Substitutions in a helical minibinder against an aldolase

The starting design is a 94-residue minibinder that lays its second and third helices against a mostly helical surface of 2-dehydro-3-deoxyglucarate aldolase/4-hydroxy-2-oxoheptanedioate aldolase. All structures and binding effects described here are computed predictions, not experimental measurements.

Target sequence: MKNWLLAGKPKLGVVATIPQLAIAELIKSAGFDWVWIDAEHGGFNEISAATFCAINQSGPKTLVRIPDKTGTTLKRYLDIGADGIIIPQVNNIDEINEIMHWSLYPPAGERSVGIARAQGYGATLSSYITQRQYAIIIQIETKAGFHNLNEILRDDRIDGILVGPYDLSGSLGVMGQVSSPIVQDAIKEILSSCKQASIPCGIFAGNIDVANTYRDLGFDFIAIGVDASLLLESFKNIIKTTTE

Starting binder sequence: GEEELDEELRERQEERLEEAKEEFREKLDELLDNGDISEEALQDLRRELISDIFDLYDDEDLGFTGEELDDFYEDLWSELKREYFEARRRRRRR

Co-folded model of the target and the binder:
């Protein structure tokens, strides 16, 4: 995953919040490189996220944003067989060590062995437990995450950084004002640090114009829009255009 | 209202912002005096300034709004950046 994220053109994704089979198929048919399956704020649980992973097995890479940083959550969402997990609000190296402890098999960690989709229901258990086949992506979106970023980036077990621009704006007292000078410069500092460390850096963009700006700045992977918001915008546009 | 930003609080806010300006002007002067005009040094200076903005916003006793600190950041960083590139332009005369 890390080498794939760094290689070639920026990887284009979308945020999924609607846990329905049709949405998974639409995202696959659209030709996205990856999908952000949101189990933190979206409607996903382990079962519906596994469905998205299964439908997209030969399509976009599946990255699941998990609802918290606990060992139980880490195990459950890794066992569904996503290509990676996105861990929100990471602040420091102690949290990274805890995340790795529960995400990695012995001797690197203490993740317990299950027989689930990730292990091929047993058929690929041996290869899965001996070689890591999933990405661990860390969100930087807090004051502490920004302060500690360079220490975090020295950890070679991390596969990428994902900037949360809205939460970052909130941490700076300008919630929702993602285009403010301080927020944009903090975003650029995170990107620059990732480039110096040769760690993939991604970001969320609310629309294509913002996404093009981030592509030109050198972000390695970009999530563009949210499934529910894109649908709502389309529905509103039909009504607005028809009634005028 | 007006009592939340009484005269004493406003004076402390202004004093703290002036201290930050002086601190970062001195940091830039030291970089330039040492001949350190690298992009990495300028980037480190910006990172330090952004970190100070986080700390200023977190300081409940000062009561800055994010918008006030965003304006302060933009003004100070523009000034420091302008001085850095002017000094770099002079040094390229060899």
């Amino acid at each position: 995953m890390k080498n794939w994220l760094l290689a070639g053109k920026p990887k284009l994704g979308v945020v999924a919040t609607i846990p329905q089979l049709a949405i998974a198929e639409l995202i696959k048919s659209a030709g996205f490189d990856w999908v952000w399956i949101d189990a933190e704020h979206g409607g996903f649980n382990e079962i519906s996220a596994a469905t998205f992973c299964a439908i997209n097995q030969s399509g976009p890479k599946t990255l699941v944003r998990i609802p918290d940083k606990t060992g139980t959550t880490l195990k459950r969402y890794l066992d569904i067989g996503a290509d990676g997990i996105i861990i929100p609000q990471v602040n420091n190296i102690d949290e990274i060590n805890e995340i790795m402890h529960w995400s990695l098999y012995p001797p690197a960690g203490e993740r317990s062995v299950g027989i689930a989709r990730a292990q091929g229901y047993g058929a690929t258990l041996s290869s899965y437990i001996t070689q890591r086949q999933y990405a661990i992506i860390i969100q930087i979106e807090t004051k502490a995450g920004f302060h500690n970023l360079n220490e975090i980036l020295r950890d070679d077990r991390i596969d990428g950084i994902l900037v949360g621009p809205y939460d970052l704006s909130g941490s700076l007292g300008v919630m929702g004002q993602v285009s403010s000078p301080i927020v944009q410069d903090a975003i650029k500092e995170i990107l620059s640090s990732c480039k110096q460390a040769s760690i993939p850096c991604g970001i969320f963009a609310g629309n294509i114009d913002v996404a093009n700006t981030y592509r030109d700045l050198g972000f390695d992977f970009i999530a563009i829009g949210v499934d529910a918001s894109l649908l709502l915008e389309s529905f509103k546009n039909i009504i607005k255009t028809t009634t005028e | 209202g007006e009592e939340e930003l009484d005269e004493e609080l406003r004076e402390r806010q202004e004093e703290r912002l002036e201290e930050a300006k002086e601190e970062f002007r001195e940091k830039l002067d030291e970089l330039l005096d040492n001949g350190d005009i690298s992009e990495e040094a300028l980037q480190d200076l910006r990172r330090e300034l952004i970190s100070d903005i986080f700390d200023l916003y977190d300081d409940e006793d000062l009561g800055f709004t994010g918008e006030e600190l965003d304006d302060f950041y933009e003004d100070l960083w523009s000034e420091l950046k302008r001085e850095y590139f002017e000094a770099r332009r002079r040094r390229r005369r060899r």

On binder helix 2, I50, I53 and F54 cover a hydrophobic patch that includes target F146, L172, I182 and A186. Salt bridges flank it, joining binder R46 to target D185 and E189, and binder D55 and D58 to target K143. From helix 3, Y73 rests on target P181, I182 and D185. Each round alters the parent sequence, meaning the best design so far.

Round 1 makes Q43K, I50P, I53V and D58Y, and the variant ranks far lower, with no reliable placement on the target. Proline at the central position 50 probably disrupts helix 2, although D58Y also removes a charge that pairs with target K143.

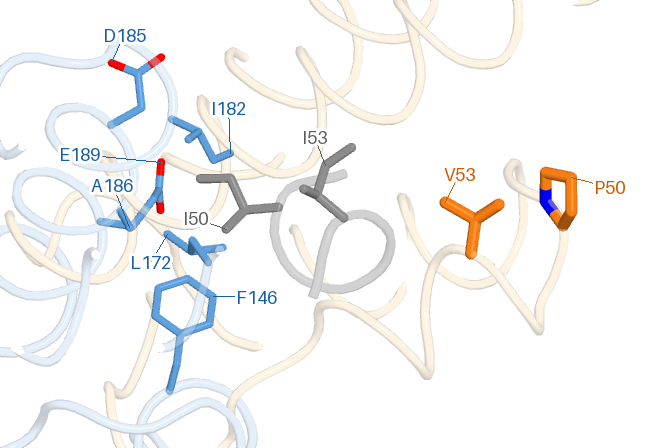
I50P and I53V overlaid on the parent's pose near target F146, I182 and A186, with old side chains gray, new ones orange and target residues blue. The close-ups each come from a single predicted structure, whose polar contacts are dashed; some don't hold up in repeat predictions, and the text doesn't count them.

Round 2 combines Q43R, D58N, Y73V and E74D. Predicted binding is greatly reduced, and the binder's position is uncertain. Asparagine cannot keep the salt bridge to target K143, and valine cannot replace the tyrosine's hydrogen bond to target D185, so either loss may contribute.

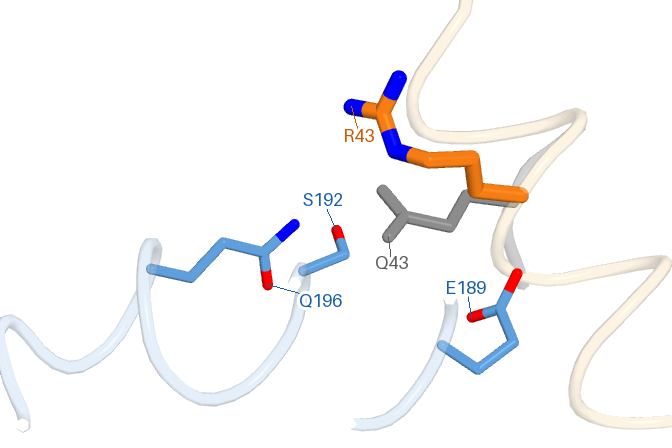
Q43R overlaid on the parent's pose beside target E189, S192 and Q196.

In round 3, F54M and D70S improve predicted binding. Methionine touches the same target residues as the ring did: K143, F146, S171 and L172. On helix 3, serine gives up the aspartate's hydrogen bond to the backbone of target I182 and only grazes V174 and I182. The contacts do not explain the gain, though removing a charge beside these nonpolar residues may help. This variant becomes the parent sequence.

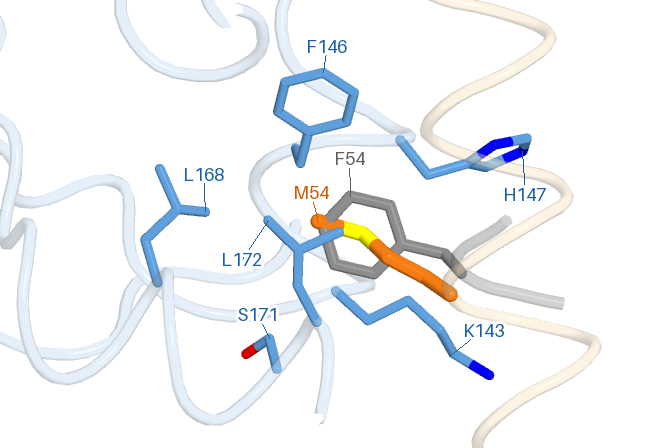
F54M among target K143, F146, S171 and L172.

Round 4 introduces Q43M, D55E, D58L and E74D, and ranks far lower. Binder residue 43 loses its hydrogen bonds to target S192 and Q196. Residues 55 and 58 still touch target K143, but neither forms a salt bridge, even though glutamate keeps the charge. The lost polar pairings are a plausible cause.

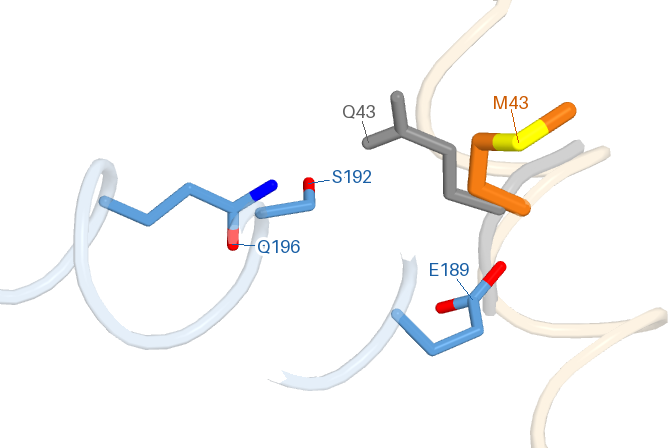
Q43M beside target E189, S192 and Q196.

With Q43S and M54F in round 5, predicted binding is essentially unchanged. Serine hydrogen-bonds to target E189 in place of S192 and Q196, and phenylalanine keeps the methionine's partners. Either hydrophobic residue seems to suit position 54, which points tentatively to D70S as the source of the earlier gain. The parent sequence keeps Q43 and M54.

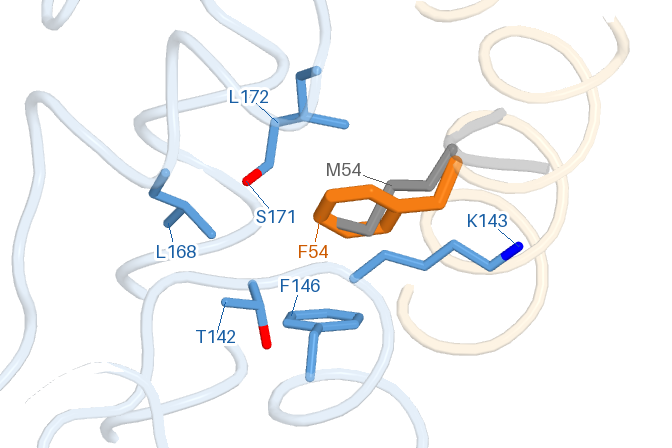
M54F among target K143, F146, S171 and L172.

Round 6 tests D55Q, E67L, S70L and Y73W, which rank far lower and yield no dependable complex. Glutamine removes a charge facing target K143, and leucine at 67 cannot hydrogen-bond to target Q177. The larger residues at 70 and 73 may also crowd target I182.

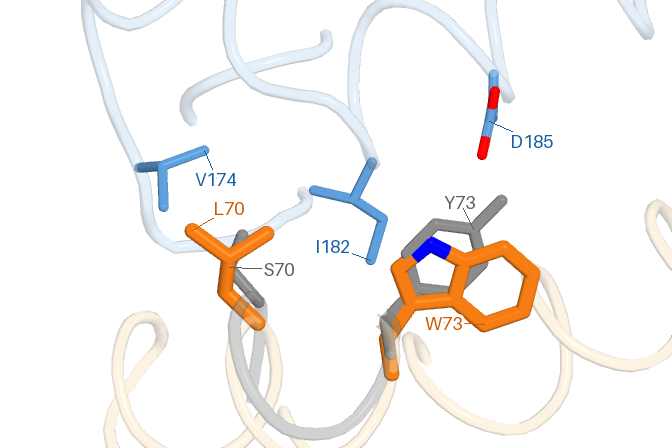
Y73W and S70L near target V174, I182 and D185.

S51Y and M54R, in round 7, sharply reduce predicted binding. The new contacts cannot be assigned with confidence. Arginine brings a charge to where methionine meets target F146 and L172, a likely mismatch, while tyrosine adds bulk where serine only brushes target F146 and H147.

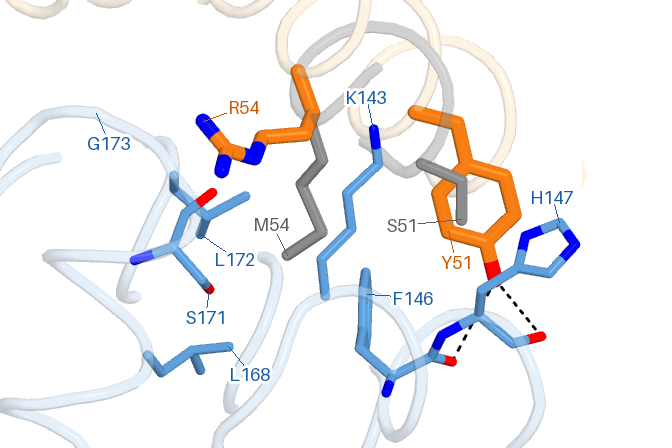
M54R and S51Y near target K143, F146, H147 and L172.

Round 8 makes D52L on helix 2 and R93N on helix 3, and ranks about level with the parent sequence. Neither position has a lasting contact with the target before or after, which fits the result. Neither substitution is kept.

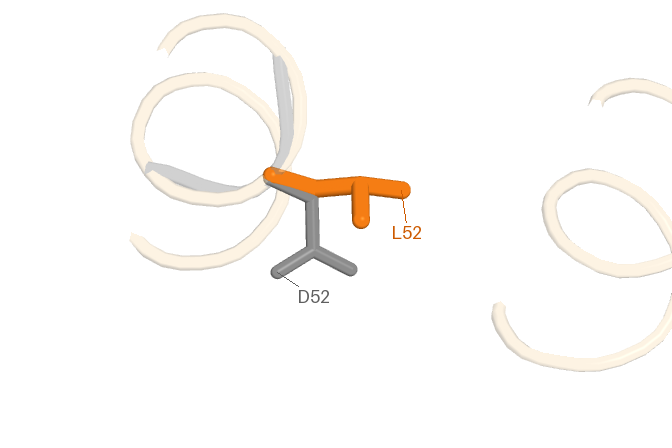
D52L, with no target residue near enough to be shown.

Round 9 brings E40M, R47N, M54N and Y73K together, and the design ranks far lower, without a well-defined binding mode. In the parent sequence, R47 and M54 lie against target F146 and Y73 against target I182. Short amides and a charged lysine probably cover these nonpolar surfaces poorly.

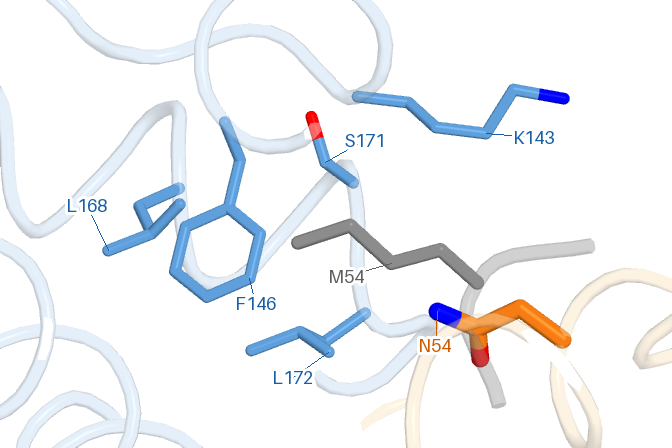
M54N overlaid on the parent's pose near target K143, F146 and L172.

In round 10, I50Y and I53Y leave predicted binding much reduced and the docking unresolved. The isoleucines sit against target F146, I182, D185 and A186 at the center of the interface. There may be too little room there for aromatic rings with polar tips.

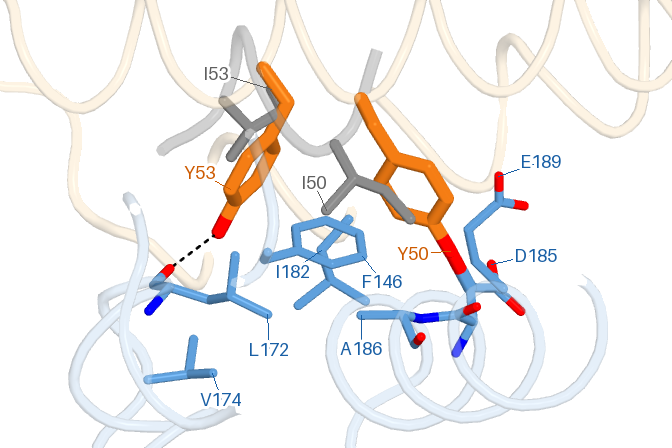
I50Y and I53Y near target F146, L172, I182 and A186.

Round 11 applies Q43R, R46P, I50K and G66A. It ranks far lower, and no trustworthy arrangement emerges. Proline removes the arginine that pairs with target D185 and E189 and may distort helix 2, while lysine would put a charge on the hydrophobic patch. Their effects cannot be separated.

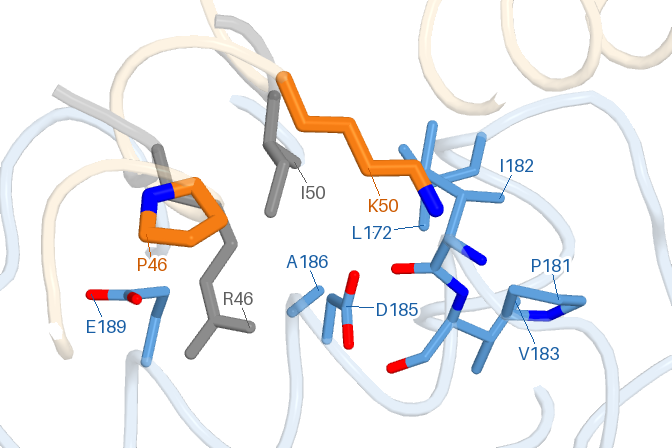
I50K and R46P overlaid on the parent's pose near target I182, D185, A186 and E189.

Round 12 pairs R46N with G66S, and predicted binding is greatly reduced. Asparagine hydrogen-bonds to target E189, but the salt bridges to D185 and E189 are gone. Serine gains a hydrogen bond to the backbone of target G173, while neighboring binder E67 loses its own to target Q177. The new bonds appear to be a poor exchange for the old.

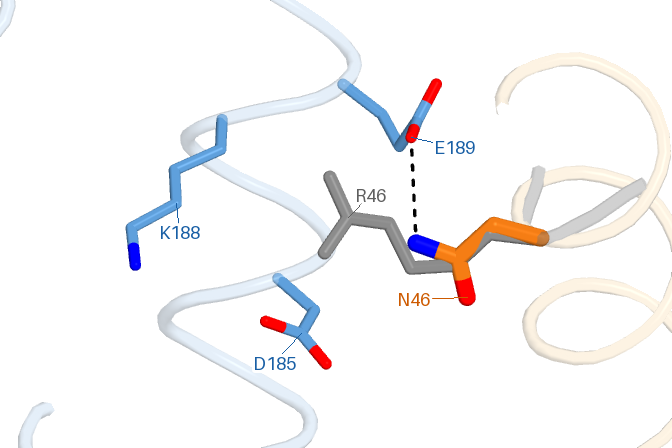
R46N beside target D185, K188 and E189.

The round 13 variant, with E40D, R47K, I53V and E67L, ranks lower. The three conservative substitutions keep their partners, but L67 cannot make the hydrogen bond to target Q177, and binder Q43 loses its bond to target Q196. These losses, or the smaller side chain at 53, may outweigh a new bond from binder D55 to target H147.

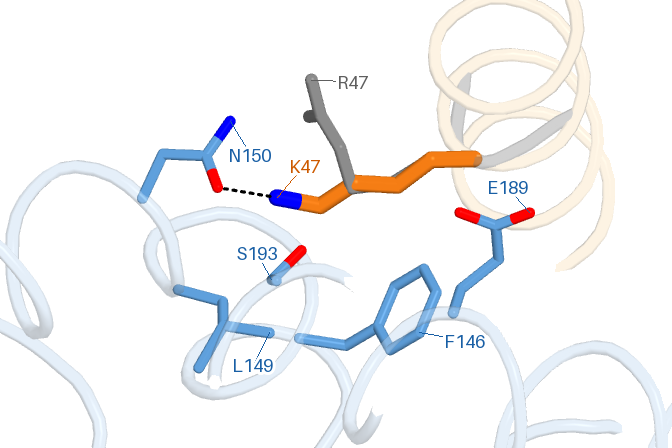
R47K near target F146, N150 and E189.

E40R, R46K, S51R and Y57F reduce predicted binding in round 14. R51 reaches the backbone of target H147, and F57 adds contact with target L172. However, K46 forms a salt bridge only with target E189, and binder residues 40 and 43 lose their links to target Q196. The added contacts apparently do not compensate.

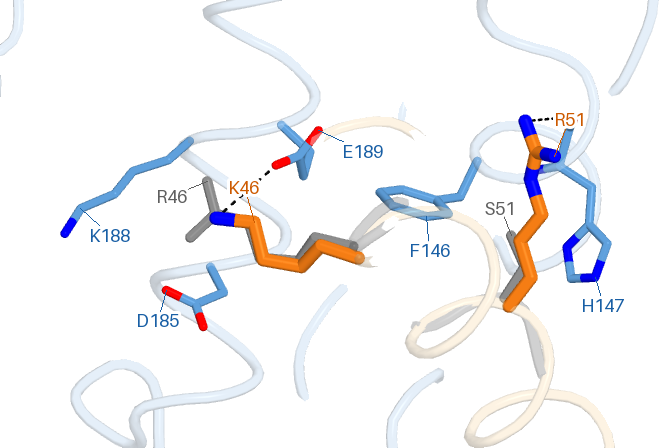
R46K and S51R near target F146, H147, D185 and E189.

Round 15 makes E11A, E40L, Q43H and S70A, and ranks higher. L40 settles against target Q196, which glutamate scarcely reached. H43 trades the glutamine's hydrogen bonds for one to target E189 and lies against E189 and S192. A70 stays in light contact, and A11, on helix 1, has no lasting partner on the target. Closer packing at the start of helix 2 is a reasonable explanation, though no substitution is tested alone. All four enter the parent sequence.

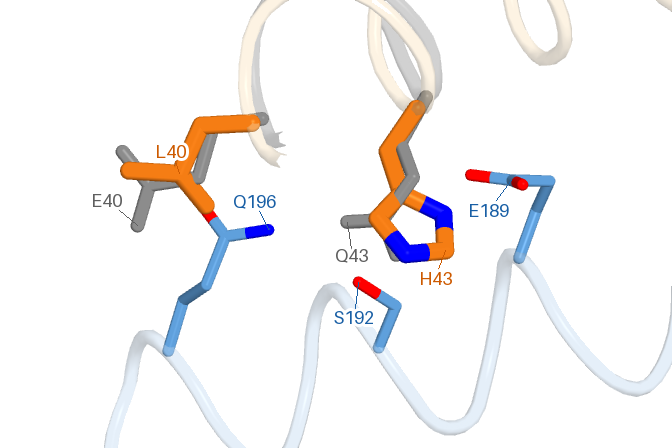
Q43H and E40L beside target E189, S192 and Q196.

In round 16, R46K and E67R rank lower than this new parent sequence. R67 preserves the hydrogen bond to target Q177, whereas K46 again loses the salt bridge to target D185. Arginine's broad guanidinium group probably spans neighboring carboxylates better than lysine's single amine, although the charge reversal at 67 may also matter.

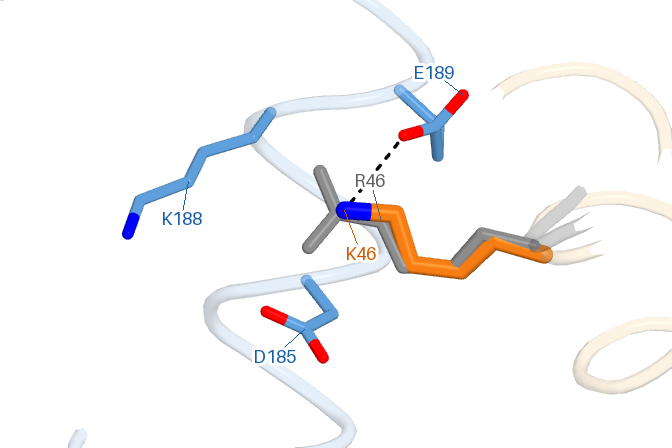
R46K beside target D185, K188 and E189.

Round 17 tries E67Q and F85L, and predicted binding is about the same. Q67 only skims target Q177, with no hydrogen bond, and binder residue 85 makes no consistent target contact in either form. The bond to Q177 thus seems dispensable, making it a less likely cause of the earlier declines. The parent sequence stands.

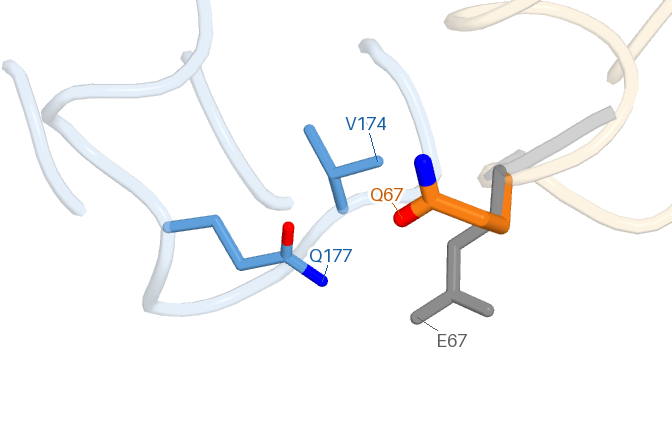
E67Q near target V174 and Q177.

The best design is the one from round 15. It differs from the start by E11A, E40L, Q43H, F54M and D70A, ranks far higher, and has a confidently predicted interface.

Final binder sequence: GEEELDEELRARQEERLEEAKEEFREKLDELLDNGDISELALHDLRRELISDIMDLYDDEDLGFTGEELADFYEDLWSELKREYFEARRRRRRR

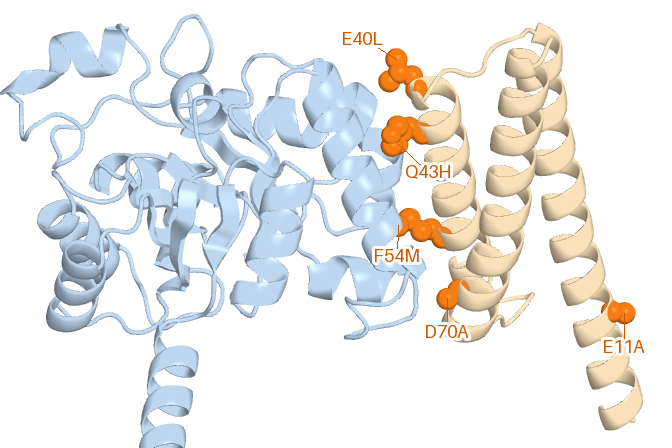
The final complex, with the target pale blue, the binder pale orange and side chains that differ from the start as orange spheres.

Against this target, the predictions favor an unbroken helix 2 with a hydrophobic center: isoleucine at 50 and 53, and methionine or phenylalanine at 54, covering target F146, L172, I182 and A186. They favor matched charges on either side, with arginine at 46 for target D185 and E189, and aspartates at 55 and 58 for target K143. Leucine at 40 and histidine at 43 appear to suit the edge around target E189, S192 and Q196. On helix 3, the preferred designs keep tyrosine at 73 and a small, uncharged residue at 70, while 67 tolerates glutamine.

The features to avoid are inferred from combined substitutions. Predicted binding is reduced in designs that put proline in helix 2, tyrosines at 50 and 53, or charged or strongly polar residues in the hydrophobic center, and in those that replace R46 or give up salt bridges to target K143.